Engineer: The target is the GrdX protein from Bacillota: MIISNNKLVNENLSTHVEVLFSEMTLLETMEKARDLIHKGYILLTHPLSGSIKPNDTPYKSIALEKRLGPVDFQSMEIMEQSIARTRSLLEQRAVPDWPEECLEDFRAIDLDLIRNALRI

The starting design is a 92-residue minibinder: SLFEKAIKSRNVLYQIIVAIMIMKEEGEKDIKEINKVFEKKIKKNLKKKSKETKEHYLEFVKREKEDEPDLPEPLKEVLDSWEKIIKEAIKN

Folding the sequences together gives this model.
Amino acid sequence: MIISNNKLVNENLSTHVEVLFSEMTLLETMEKARDLIHKGYILLTHPLSGSIKPNDTPYKSIALEKRLGPVDFQSMEIMEQSIARTRSLLEQRAVPDWPEECLEDFRAIDLDLIRNALRI
Amino acid sequence: SLFEKAIKSRNVLYQIIVAIMIMKEEGEKDIKEINKVFEKKIKKNLKKKSKETKEHYLEFVKREKEDEPDLPEPLKEVLDSWEKIIKEAIKN
């Protein structure tokens, strides 16, 4: 499953994997991923893979897998640390008011990063 | 691959982002060789962009430099070079 605020991920990957798409902020996307971890999902991808800062890009895609058993503490720790870092960065400096041409680029790279990480 | 997609792309910001990601995983020699290819493509594609769009590319590069002071020195040199190239393209 992919949770994403990126319409390109929904349009291009929903035929290969389950995509939970919504028009939401990057931070809201991360918070919904945290909610899924509380329901027994585990992270397949790092929420802040170190590629693009969450105060540069408005887009986020996170892959998770549902597992039977107790809450995965490693996923929870990674997710909470990622949310805290995201909040800290956004407090320092907001996402710029990017023109549409730049937003298209951020959507395209977010799609390609998640596609590459999942090998799909 | 992301490298191949970025090399073929006409989107300058996509090229900048992918180039930085790849260079972060490479040593000095490979960073310089990778930049020879990306810098040429970036210069070419900048000619087709509006002044406003070029100013946003410059903002992205400046933010990367400011936010990541611990980047490898060869990558800092690449960012400095890109900043100069974008500034020159804005003047034209």

How does it sit?

Analyst: All structures and outcomes here are predicted rather than measured, so real binding may differ. The binder's helix 2 lies against the target helix bearing Asp105, Phe106, Ile109 and Asp112. Its helix 4 runs past target Glu101 and along the loops carrying Lys53, Asp56, Arg93 and Trp98.

Engineer: What does Phe60Tyr do to the binder?

Analyst: Phe60, in helix 4, rests against target Asp56, Trp98 and Phe106. The mutation is computed to be favorable and is carried forward. Tyrosine keeps the same partners, so the contacts don't explain the gain, though a hydroxyl may suit this partly polar site.

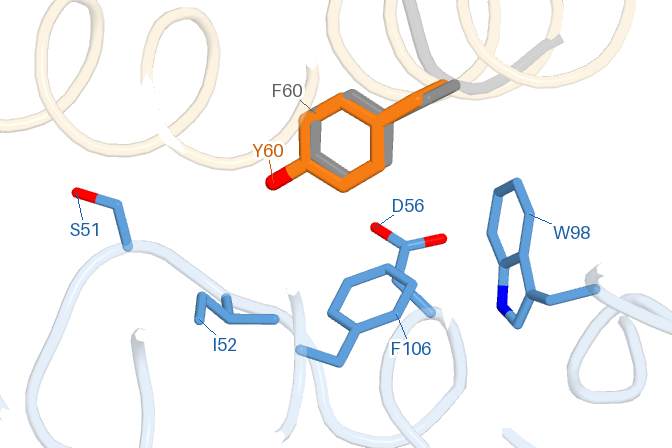
Phe60Tyr, with the old side chain gray, the new one orange, and target residues including Asp56, Trp98 and Phe106 blue. These views use one predicted model apiece and draw its polar contacts as dashes; some don't hold up in repeat predictions, and the text doesn't count them.

Engineer: And Val37Ile?

Analyst: Val37 sits in binder helix 3, with no lasting target contact. The design is about level with the best design so far, so valine stays. Isoleucine doesn't engage the target either, which probably explains why.

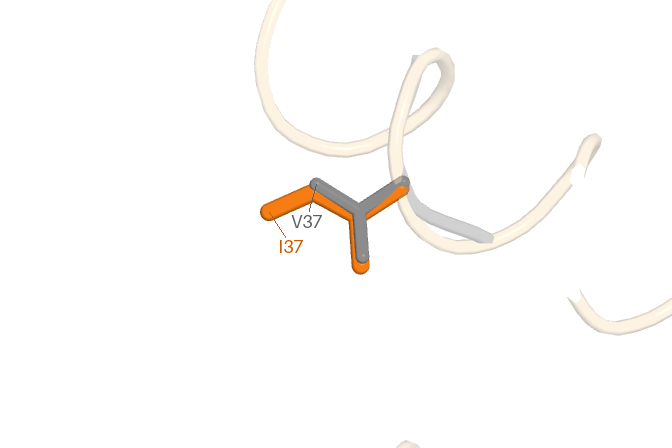
Val37Ile, with no target residue near enough to draw.

Engineer: What about Tyr60Leu?

Analyst: This removes the ring lying against target Asp56, Trp98 and Phe106. The modelled interaction gets much weaker, and tyrosine is kept. Leucine reaches only Asp56, and farther away binder Lys5 loses its salt bridge to target Asp112. The target's aromatic residues seem to need a broad ring opposite them.

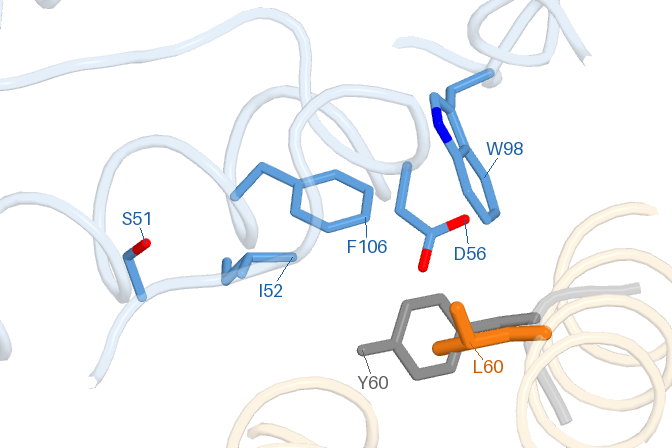
Tyr60Leu beside target Asp56, Trp98 and Phe106.

Engineer: How does Arg63Leu fare?

Analyst: Binder Arg63 forms a salt bridge with target Asp56, hydrogen-bonds to the backbone at Asn55 and Ala94, and leans on Arg93 and Pro96. The design is inferior by the score and is set aside. Leucine touches target Arg93 and Trp98 but cannot supply those polar bonds, which apparently outweigh any repulsion between the arginines.

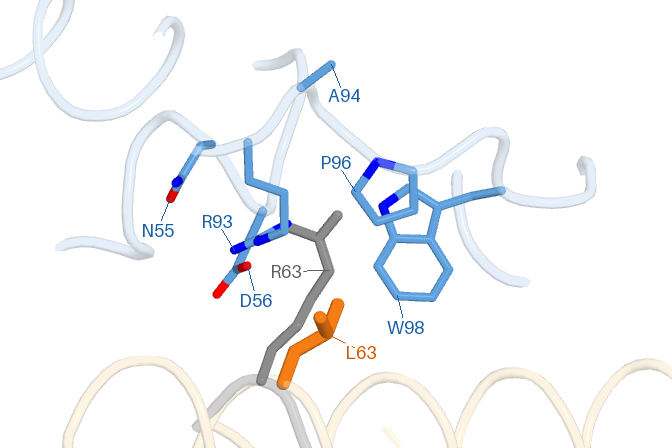
Arg63Leu among target Asn55, Asp56, Arg93, Ala94 and Trp98.

Engineer: What happens with Tyr60Phe + Arg63Val?

Analyst: These alter both the ring against target Trp98 and Phe106 and the arginine paired with target Asp56. The combination is computed to be strongly unfavorable, so neither is kept. Phe60 now misses Phe106, and Val63 only grazes target Arg93. Undoing the earlier gain and losing arginine's bonds probably both contribute.

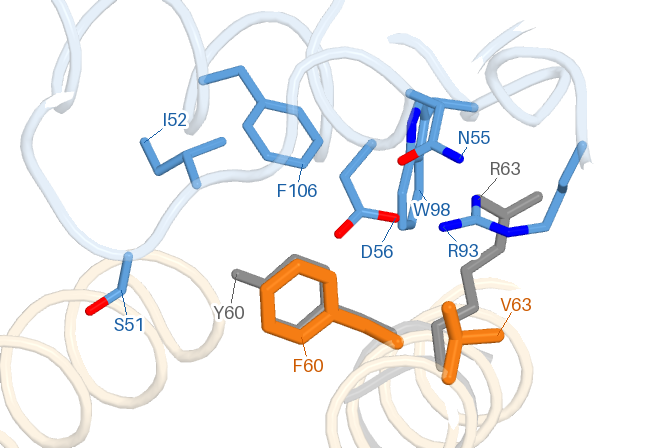
Tyr60Phe + Arg63Val with target Asp56, Arg93, Trp98 and Phe106.

Engineer: And Lys49Arg?

Analyst: Lys49, in a binder loop, lies against target Glu101 and forms a salt bridge with it. The modelled interaction gets weaker, so lysine stays. Arginine makes the same contacts, which leaves the loss unexplained. Preserving a charge does not guarantee an equivalent result.

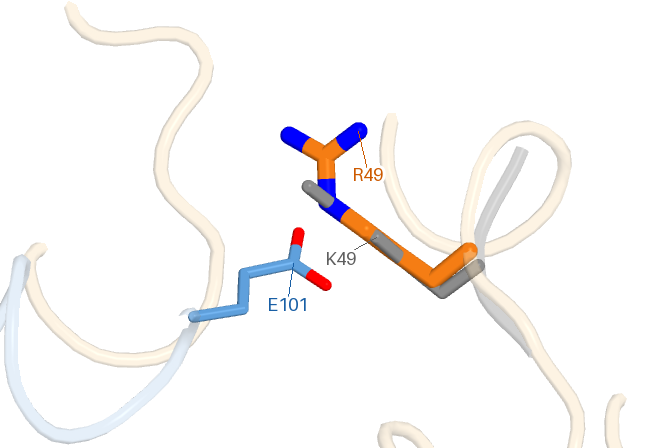
Lys49Arg opposite target Glu101.

Engineer: What comes of Glu59Asp + Arg63Glu?

Analyst: Binder Glu59 touches target Pro96, while Arg63 bonds to target Asp56 and the nearby backbone. By the score, this design is inferior to the best design so far and is dropped. Asp59 has no lasting contact. Glu63 forms a salt bridge with target Arg93, but loses the backbone bonds and puts negative charge near Asp56. That looks like a poor trade, though neither mutation is tested alone.

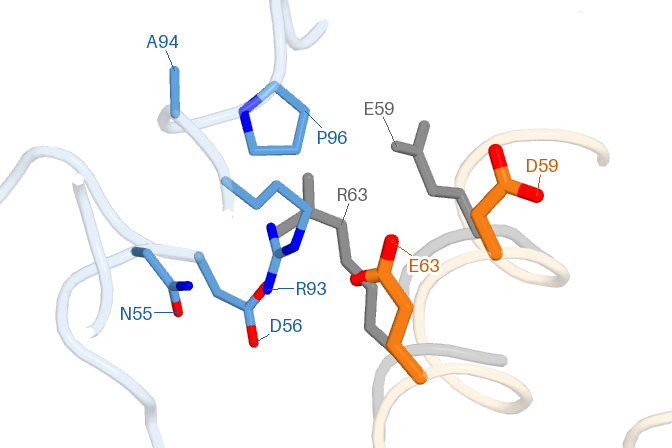
Glu59Asp + Arg63Glu near target Asp56, Arg93 and Pro96.

Engineer: How about Glu64Gln?

Analyst: Glu64, in binder helix 4, has a salt bridge to target Lys53 and sits near the like charge of target Asp56. The design is superior by the score and becomes the best design so far. Glutamine hydrogen-bonds to both residues. Its neutral amide can donate and accept, so it probably relieves repulsion from the aspartate while still engaging the lysine.

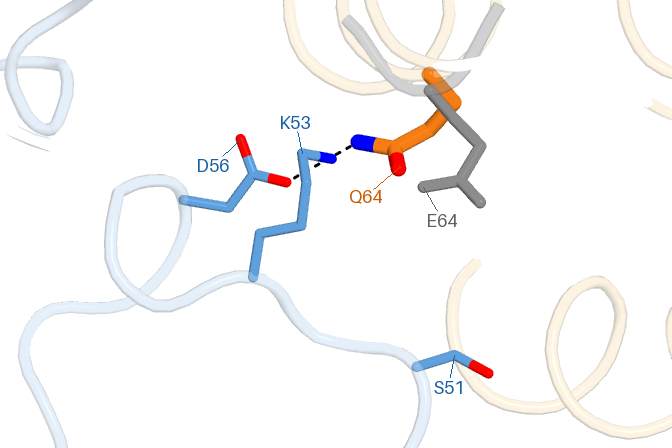
Glu64Gln with target Ser51, Lys53 and Asp56.

Engineer: What does Leu13Asp + Gln64Arg do?

Analyst: Leu13, in binder helix 2, nestles against target Cys102, Asp105 and Phe106, with a backbone hydrogen bond to Asp105. Gln64 links target Lys53 and Asp56. The modelled interaction gets far weaker, and both mutations are discarded. Asp13 touches only Asp105, a like charge, while Arg64 bonds to target Ser51 in place of glutamine's partners. Either change could be costly.

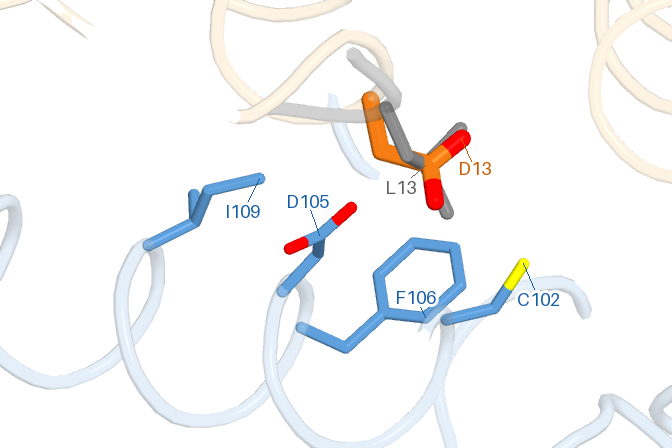
Leu13Asp facing target Cys102, Asp105, Phe106 and Ile109.

Engineer: And Leu13Lys on its own?

Analyst: It replaces the same leucine against target Cys102, Asp105 and Phe106. This is computed to be unfavorable, so leucine remains. Lysine gains a salt bridge to Asp105 but gives up Phe106 and the backbone hydrogen bond. Nonpolar packing seems to be worth more here than a complementary charge.

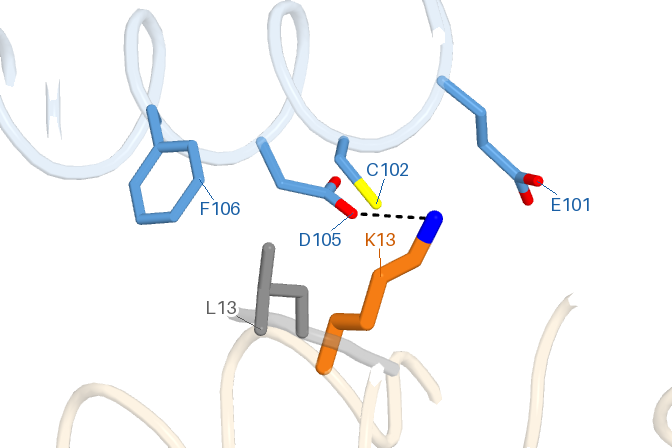
Leu13Lys beside target Cys102, Asp105 and Phe106.

Engineer: What is the effect of Ile17Tyr?

Analyst: Ile17, in binder helix 2, fits against target Ile52, Phe106 and Ile109. The design is inferior by the score and is not kept. Tyrosine hydrogen-bonds to the target's Gly50 backbone and touches Ser51, Ile52 and Leu113, leaving Phe106 and Ile109. Binder Met21 also loses its contacts with Ser51 and Leu113, so the bulky ring may be crowding its neighbor.

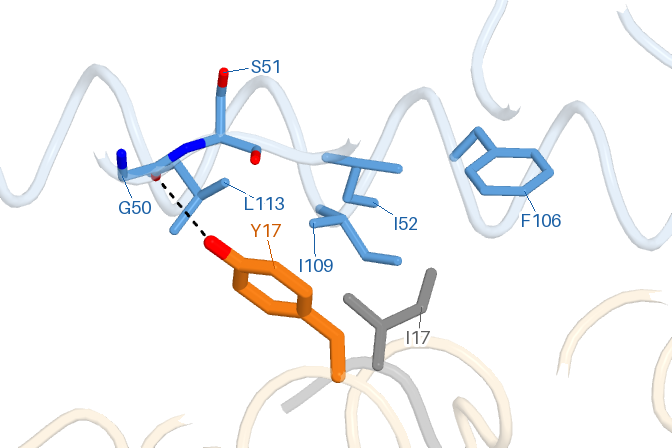
Ile17Tyr among target Gly50, Ile52, Phe106, Ile109 and Leu113.

Engineer: How does His56Phe compare?

Analyst: Binder His56 lies on target Trp98 and Pro99. The modelled interaction is essentially unchanged, and histidine stays. Phenylalanine keeps both partners and also rests against target Asp97, suggesting that either ring can cover this surface.

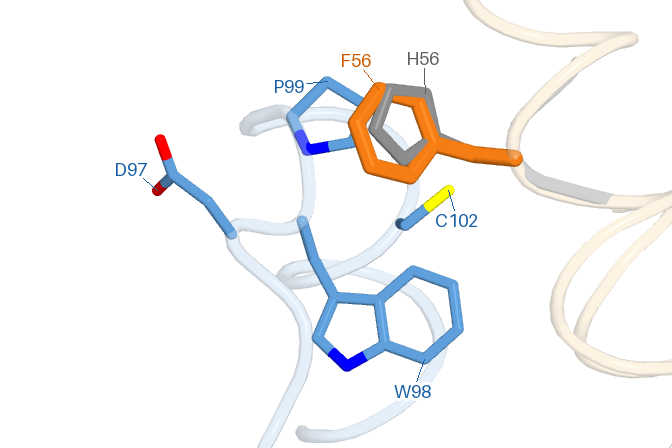
His56Phe against target Asp97, Trp98 and Pro99.

Engineer: And Lys24Ser?

Analyst: Lys24, in binder helix 2, just brushes target Ser51. The mutation is computed to be about neutral and is not adopted. Serine makes no lasting contact, but there was probably little to lose.

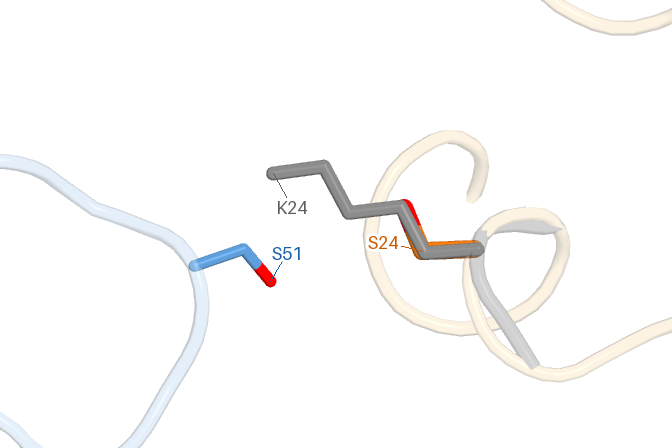
Lys24Ser near target Ser51.

Engineer: What about Ile17Lys + Glu59Val?

Analyst: Binder Ile17 meets target Ile52, Phe106 and Ile109, and Glu59 meets target Pro96. By the score, the design roughly ties with the best design so far, which stands. Lys17 keeps Ile52 and hydrogen-bonds to the target's Gly50 backbone, while Val59 skims target Pro96 and Trp98. Like tyrosine, lysine leaves Phe106 and Ile109, so that loss need not be decisive. A flexible chain may fit more easily than a ring, or Val59 may offset a cost.

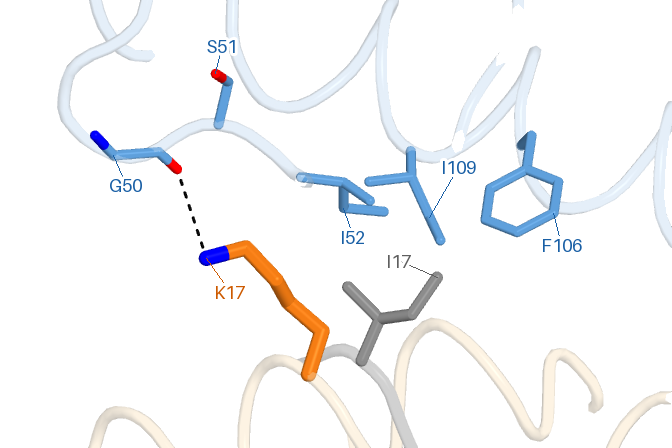
Ile17Lys with target Gly50, Ile52, Phe106 and Ile109.

Engineer: How does Asn11Met + Thr53Asn turn out?

Analyst: Asn11, in a binder loop, touches target Asp105, and Thr53, in helix 4, hydrogen-bonds to target Glu101. The modelled interaction gets stronger, and both are carried forward. Met11 reaches target Ala108 as well as Asp105, and Asn53 adds packing to its bond with Glu101. Elsewhere, binder Tyr14 gains a backbone hydrogen bond to Asp105, and binder Glu52 meets target Pro99. A closer fit is the likely reason, but the credit can't be assigned to either mutation.

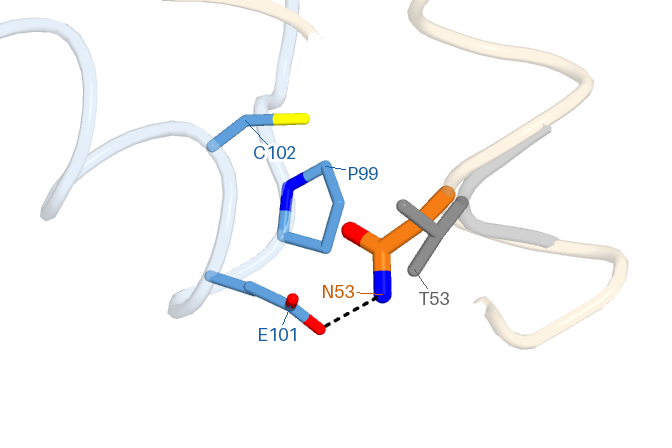
Thr53Asn beside target Pro99, Glu101 and Cys102.

Engineer: And Tyr14Leu + Met21His?

Analyst: Both sit in binder helix 2. Tyr14 lies along target Asp105, Ala108, Ile109 and Asp112, hydrogen-bonding to Asp112, and Met21 touches target Leu113. The pair is computed to be unfavorable and is dropped. Leu14 loses Asp112 while keeping the other partners, and His21 has only a glancing contact with target Gly50. Either lost contact could account for the result.

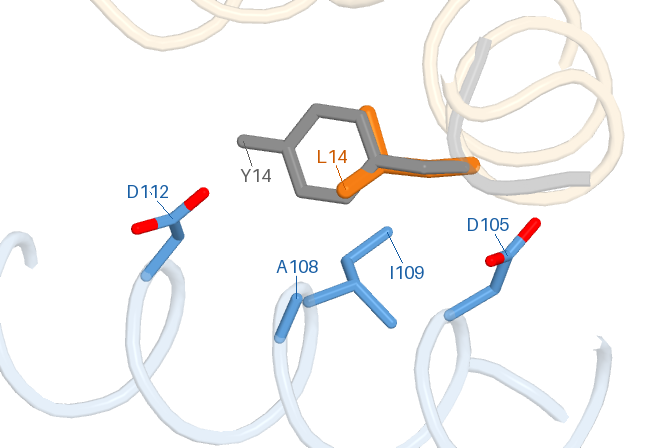
Tyr14Leu along target Asp105, Ala108, Ile109 and Asp112.

Engineer: Which design is best overall?

Analyst: The one carrying Asn11Met + Thr53Asn + Phe60Tyr + Glu64Gln. It is far superior to the start by the score, and its interface is predicted with confidence. Its sequence is: SLFEKAIKSRMVLYQIIVAIMIMKEEGEKDIKEINKVFEKKIKKNLKKKSKENKEHYLEYVKRQKEDEPDLPEPLKEVLDSWEKIIKEAIKN

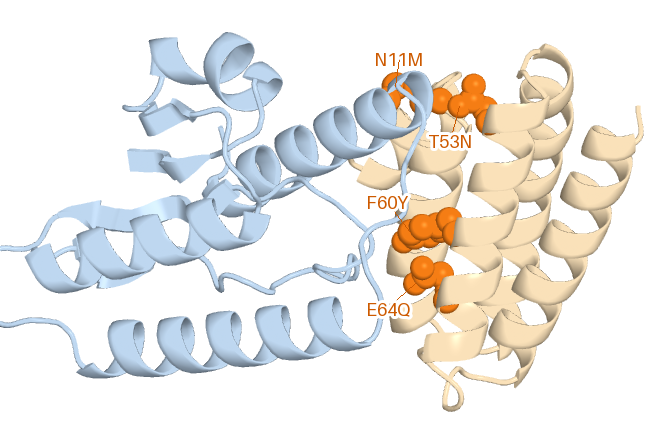
The final complex, with the target pale blue, the binder pale orange, and side chains that differ from the start as orange spheres.

Engineer: So what does this target want from a binder?

Analyst: On binder helix 4, the predictions favor tyrosine at 60 against target Trp98 and Phe106, arginine at 63 for target Asp56 and the loop backbones, and a neutral amide at 64 between target Lys53 and Asp56. On helix 2, they favor nonpolar leucine at 13 and, on joint evidence, tyrosine at 14 with methionine at 21, reaching target Asp112 and Leu113. Methionine at 11 and asparagine at 53 are favored as a pair. Isoleucine suits binder position 17, though lysine is tolerated alongside Val59, and either histidine or phenylalanine serves at 56.

The predictions argue against leucine at binder position 60, trading away the arginine at 63, a charge at 13, tyrosine at 17 and arginine in place of lysine at 49. The mutations at 24 and 37, at the edge of the interface or away from it, make little computed difference.